# Mutating a minibinder against a carboxymuconolactone decarboxylase family protein

A histidine on one helix of the target, a carboxymuconolactone decarboxylase family protein, touches both helices of a 71-residue minibinder. Its ring can pack against nonpolar side chains and also form hydrogen bonds.

Target sequence: MNEPRLKYGQLAPNGLAKMTALEHYLNTETGLEASLLGFVRLKISLMNGCEYCVRVHTAELKKMNETKKRVADVGDWRGSEAYTKRERAALAWAEGVTNIQEGHAPDAVYDELREHFDEVETVNLTLAITTMNAWNRIAISLGRGPEQESSGQGVAALTGATEPGGVKG

Starting binder: SENERLLRRLARQTKRTKRQIKYAAKKKMKSKGKKAEKYARAIARLTKRLINLVARYGRTERKVDEERAAQ

Computed backbone of the complex, before any changes:
Amino acid sequence: MNEPRLKYGQLAPNGLAKMTALEHYLNTETGLEASLLGFVRLKISLMNGCEYCVRVHTAELKKMNETKKRVADVGDWRGSEAYTKRERAALAWAEGVTNIQEGHAPDAVYDELREHFDEVETVNLTLAITTMNAWNRIAISLGRGPEQESSGQGVAALTGATEPGGVKG
Amino acid sequence: SENERLLRRLARQTKRTKRQIKYAAKKKMKSKGKKAEKYARAIARLTKRLINLVARYGRTERKVDEERAAQ
Repeated sequence: MNEPRLKYGQLAPNGLAKMTALEHYLNTETGLEASLLGFVRLKISLMNGCEYCVRVHTAELKKMNETKKRVADVGDWRGSEAYTKRERAALAWAEGVTNIQEGHAPDAVYDELREHFDEVETVNLTLAITTMNAWNRIAISLGRGPEQESSGQGVAALTGATEPGGVKG
Repeated sequence: SENERLLRRLARQTKRTKRQIKYAAKKKMKSKGKKAEKYARAIARLTKRLINLVARYGRTERKVDEERAAQ
């Protein structure tokens, strides 16, 4: 198969446009650090196995001048000293929310998150996590492999993943 | 084609609108009262424009693909 299963950005343009606007809200209106969101998104993309999304968010972090070590280690962040307590709390929360069926976002992980994120930040971080999962799942289920690049380049380019001049988010 | 030119124009307009929202959001965060409300209204208006531009991009991209498939 040389094409994506479905060109979802062309078939549901209004829906994908609203997802794009939500992504831009998360990047610009929440006050969450751009690097924090970048690491959370890369971690989720590694967990879900979205190779395209991994390349996109790796490139974004490098553009933010993040070190190679911090980018390389995020998949196994527990084994690395390269992250702040705030970043560790967010990465643990990203795992707990992404793997919702395995622990229903455990209380211990939530309590640690709240040591570093206020209520508004927690809701917005959770929105960023669920939105990244939505992007990963659409790309994996409806876009496929190398053919995904032509389909993903359209709408994904407008989301600011890698293509539109490095728009943060 | 005209649709290909429109696609490139929509991409540029989308990028500009994203920058305008980012600027307004920074200003809102540094503002209080009526000034913050003014920026909030600007963000709402620009967000509607962003949604429209991205949706038009998707529709125009479909037309470009259909034109290419017909050749």

All structures here are computed, and every change in binding is a model's estimate for that variant, not a measurement. Each trial mutates the incumbent, the best design so far.

## Trial 1: A55->V

Computed for A55->V: much weaker binding to the target. The alanine, on binder helix 2, rests against target P13 and N14, and with valine the model finds no reliable placement for the binder. A branched side chain probably needs more room than this spot offers, so alanine stays.

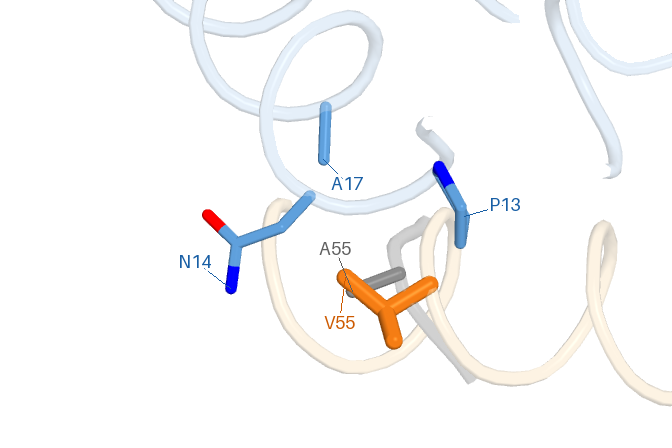
A55->V beside target P13, N14 and A17, with the old side chain gray, the new one orange and target residues blue. In every panel, a dashed line is a polar contact in that particular model; a bond that most other predictions lack is treated as absent in the text.

## Trial 2: E61->D

Model output for E61->D: improved binding. The glutamate on helix 2 only leans against target Q10, whereas aspartate forms a hydrogen bond with it. The shorter side chain may position its carboxylate better for that amide in this design. D61 is carried forward.

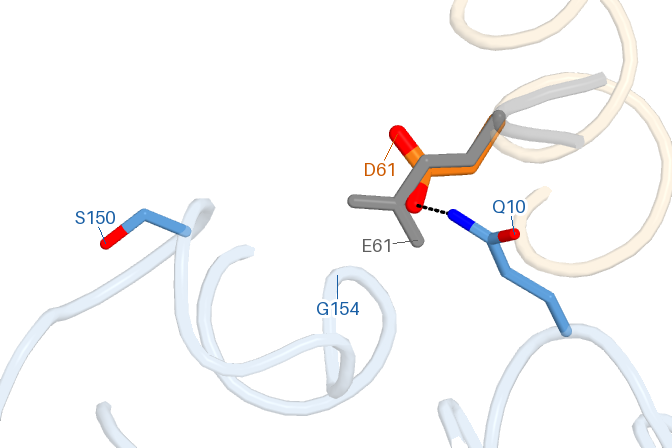
E61->D with target Q10, S150 and G154.

## Trial 3: K18->M

The K18->M mutant is predicted to bind more avidly than the incumbent. On binder helix 1, both residues lie against target H24 and hydrogen-bond to it through their backbone. Methionine gives up lysine's hydrogen bond to the backbone of target T159, but an uncharged, nonpolar chain is plausibly a better neighbor for the histidine ring. M18 joins the incumbent.

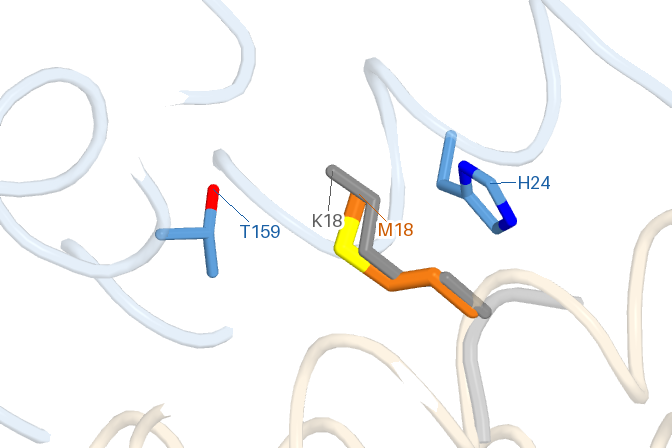
K18->M with target H24 and T159.

## Trial 4: Y57->I

With Y57->I on the binder, predicted affinity decreases. The tyrosine on helix 2 lies against target L158, while isoleucine meets target V155 instead. Binder L7 and A11 pick up L158 and binder K15 reaches target T159, but binder V54 loses L158 and binder D61 stops packing against target Q10. An aromatic ring seems to support a better arrangement here, and tyrosine remains.

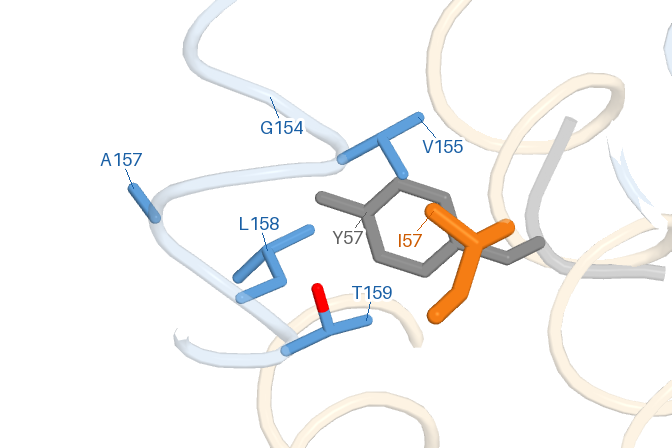
Y57->I with target G154, V155, L158 and T159.

## Trial 5: G58->L

For G58->L, the computed result is tighter binding. Glycine on helix 2 only grazes target G9, Q10 and P13, whereas leucine packs against target G9, P13, G154 and V155. It probably fills a gap between two stretches of the target that are distant in sequence.

Nearby, binder R59 gains a hydrogen bond to target N14, while binder A55 and D61 lose their packing against target N14 and Q10, respectively. L58 is kept.

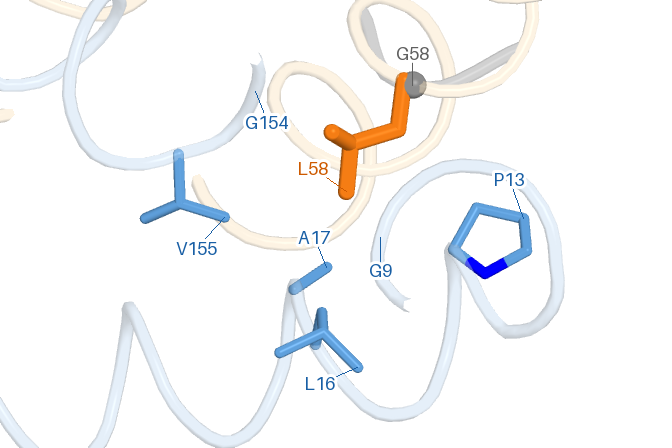
G58->L with target G9, P13, G154 and V155.

## Trial 6: I51->R

The model reports severely impaired binding for I51->R. Both side chains reach from helix 2 to target K18 and A21, so the contacts alone do not explain the drop. One possibility is the cost of partly burying a positive charge beside the target's lysine. Isoleucine stays.

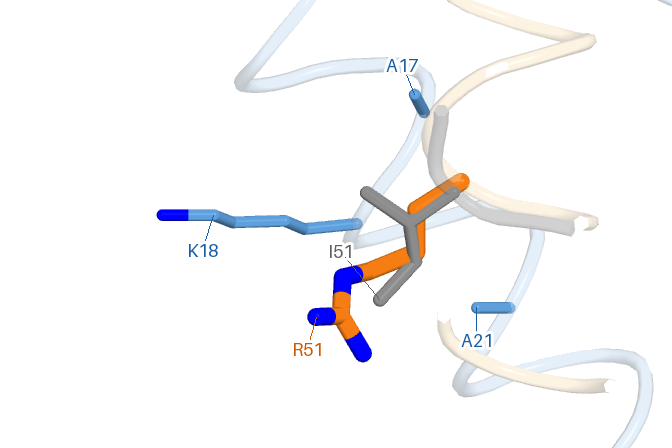
I51->R with target A17, K18 and A21.

## Trial 7: L50->H

The L50->H mutant is expected to bind far less avidly than the incumbent. Leucine on helix 2 sits against target A21 and H24. Histidine touches target T20 and A21, leaving H24, and the binder shifts on the target. A rigid, polar ring appears to fit poorly where an aliphatic chain sat, and the mutation is dropped.

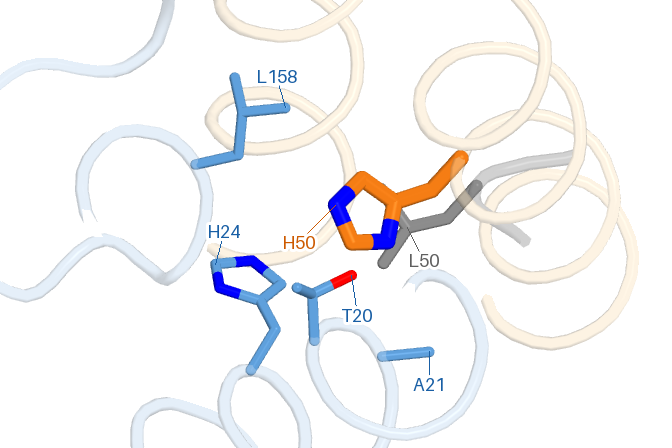
L50->H with target T20, A21, H24 and L158.

## Trial 8: L50->M

With L50->M, modelled affinity roughly matches the incumbent's. Methionine preserves leucine's contacts with target A21 and H24, and binder K15 gains one with target L158. A flexible, nonpolar chain of similar size can apparently do the same job. With no clear gain, leucine remains.

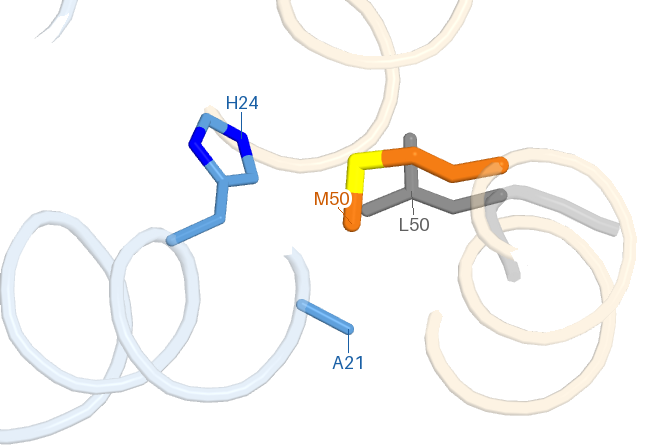
L50->M with target A21 and H24.

## Trial 9: D61->E

Computed for D61->E: essentially unaltered binding. The restored glutamate now keeps aspartate's hydrogen bond to target Q10, touches target Q153 and bonds to the backbone of target G154. Binder K15 also meets target L158.

Aspartate's edge in trial 2 thus seems to depend on its surroundings: with M18 and L58 in the binder, either acid can bond to Q10. The incumbent keeps D61.

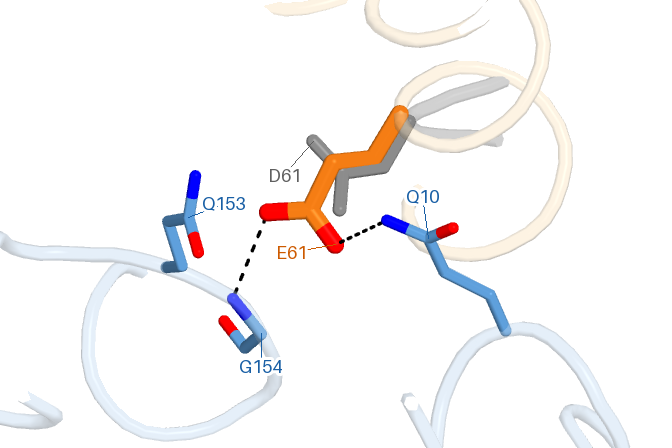
D61->E with target Q10, Q153 and G154.

## Trial 10: K22->Q

Model output for K22->Q: little change in binding. Lysine and glutamine both extend from helix 1 to rest on target T28, which suggests that this contact does not need a positive charge. Lysine is retained.

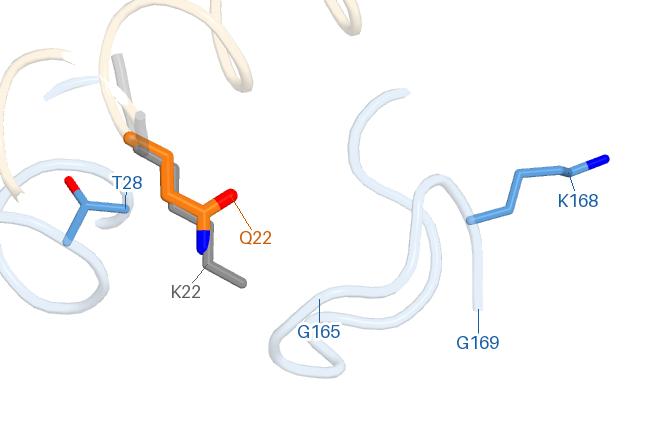
K22->Q with target T28, G165, K168 and G169.

## Trial 11: A11->G

The A11->G mutant is predicted to bind about as well as the incumbent. This helix 1 position only brushes target L158 with either residue, so the methyl group probably contributes little to the interface. Alanine stays.

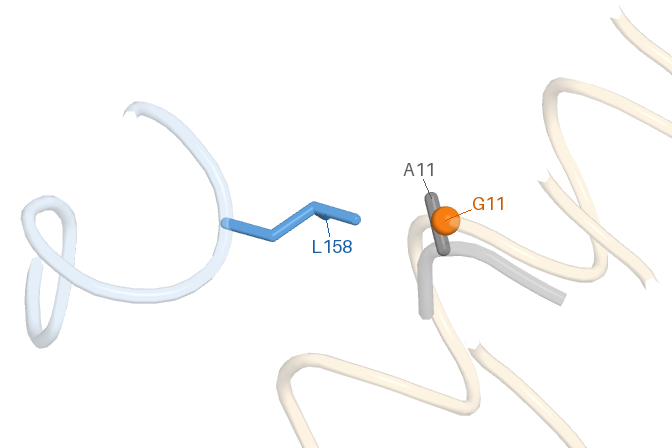
A11->G with target L158.

## Trial 12: L50->D

With L50->D, predicted affinity falls sharply. Aspartate touches target H24 and hydrogen-bonds to it, but lacks leucine's contact with target A21. Helix 1 is disturbed too: binder M18 loses its backbone bond to H24, binder I21 trades H24 for target E29, and binder T14 loses target L158. The new hydrogen bond probably cannot repay the cost of placing a charge among nonpolar side chains. Leucine is kept.

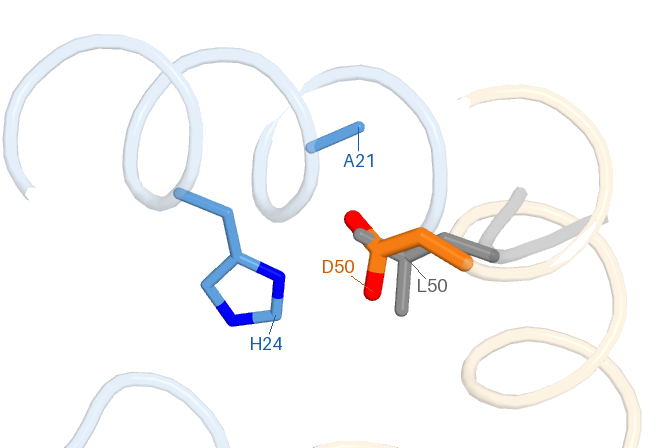
L50->D with target A21 and H24.

## Trial 13: A55->P

For A55->P, computed binding is much weaker. Alanine now touches target P13, while proline reaches target P13, N14 and A17. Binder K15 gains target L158, but binder L50 parts from target H24 and binder V54 from target T20. Like valine, proline may crowd this spot, and its lack of a backbone NH may also distort helix 2. The mutation is discarded.

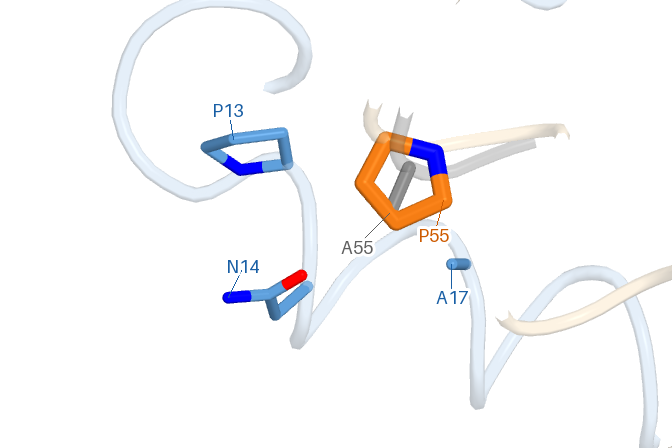
A55->P with target P13, N14 and A17.

## Trial 14: Y57->F

The model reports nearly unaltered binding for Y57->F. Phenylalanine keeps tyrosine's contact with target L158 and adds target G154. Taken with the isoleucine result, this suggests that the ring matters and the hydroxyl is dispensable. The incumbent retains tyrosine.

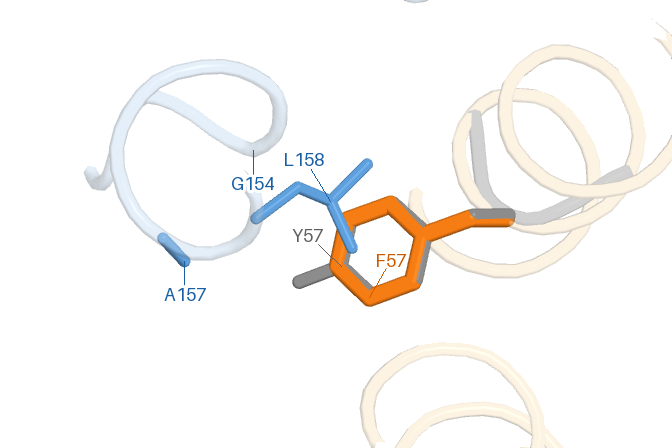
Y57->F with target G154, A157 and L158.

## Trial 15: D65->G

The D65->G mutant is expected to bind less avidly than the incumbent. Aspartate, late in helix 2, forms a salt bridge with target K7 and a hydrogen bond with target Q10, while glycine makes no lasting contact. Losing these polar links is the likely cause, and glycine may also loosen the helix. Aspartate stays.

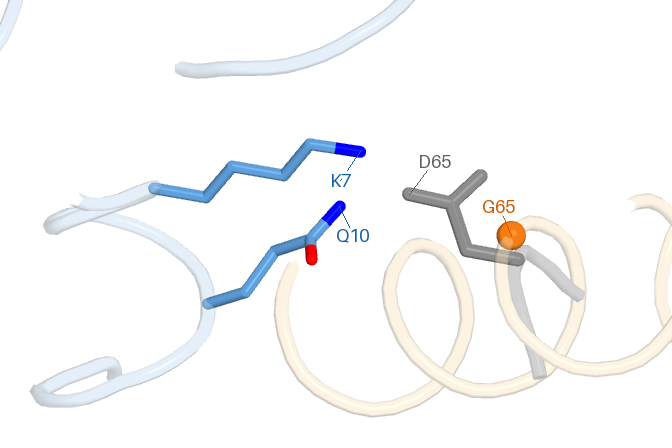
D65->G with target K7 and Q10.

## Trial 16: M18->S

With M18->S, modelled affinity decreases. Serine keeps methionine's contacts with target H24, touches target T159, and adds hydrogen bonds to H24 and the T159 backbone. Target L158 gains binder K15 but loses binder V54. As with lysine, polar bonds here seem to be worth less than methionine's nonpolar bulk, so M18 remains.

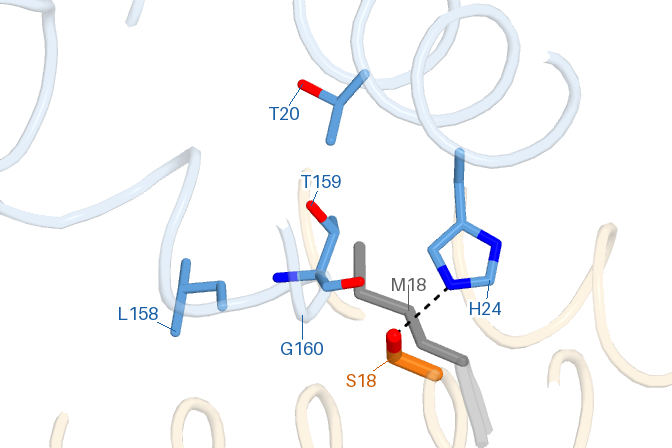
M18->S with target T20, H24, L158 and T159.

## The resulting design

The best design overall carries K18->M/G58->L/E61->D. It is predicted to bind far better than the starting binder, and its interface is modelled with confidence.

Final binder: SENERLLRRLARQTKRTMRQIKYAAKKKMKSKGKKAEKYARAIARLTKRLINLVARYLRTDRKVDEERAAQ

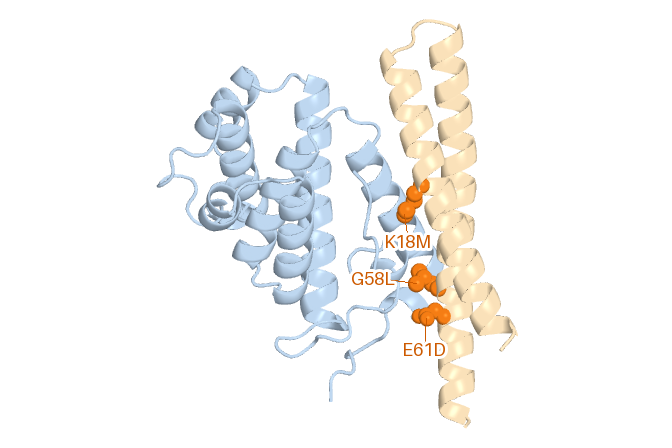
The whole final complex, with the target pale blue, the binder pale orange and the side chains changed by K18->M/G58->L/E61->D as orange spheres.

## What this target wants from a binder

The predictions favor nonpolar side chains around target H24 and A21: methionine at binder position 18, leucine or methionine at 50, and isoleucine at 51. Binder I21 and V54 add to the packing, though neither is tested. Farther along helix 2, the model prefers a small alanine at 55 against target P13, an aromatic ring at 57 against target L158, and leucine at 58 reaching both target P13 and V155. Near target K7 and Q10, it favors acidic binder residues, with aspartate at 65 and, in the final setting, either acid at 61. Binder positions 11 and 22 tolerate the mutations tried.

The predictions argue against histidine or aspartate at binder position 50, arginine at 51, valine or proline at 55, and removing the ring at 57 or the acid at 65. They also discourage trading nonpolar packing around target H24 for extra hydrogen bonds.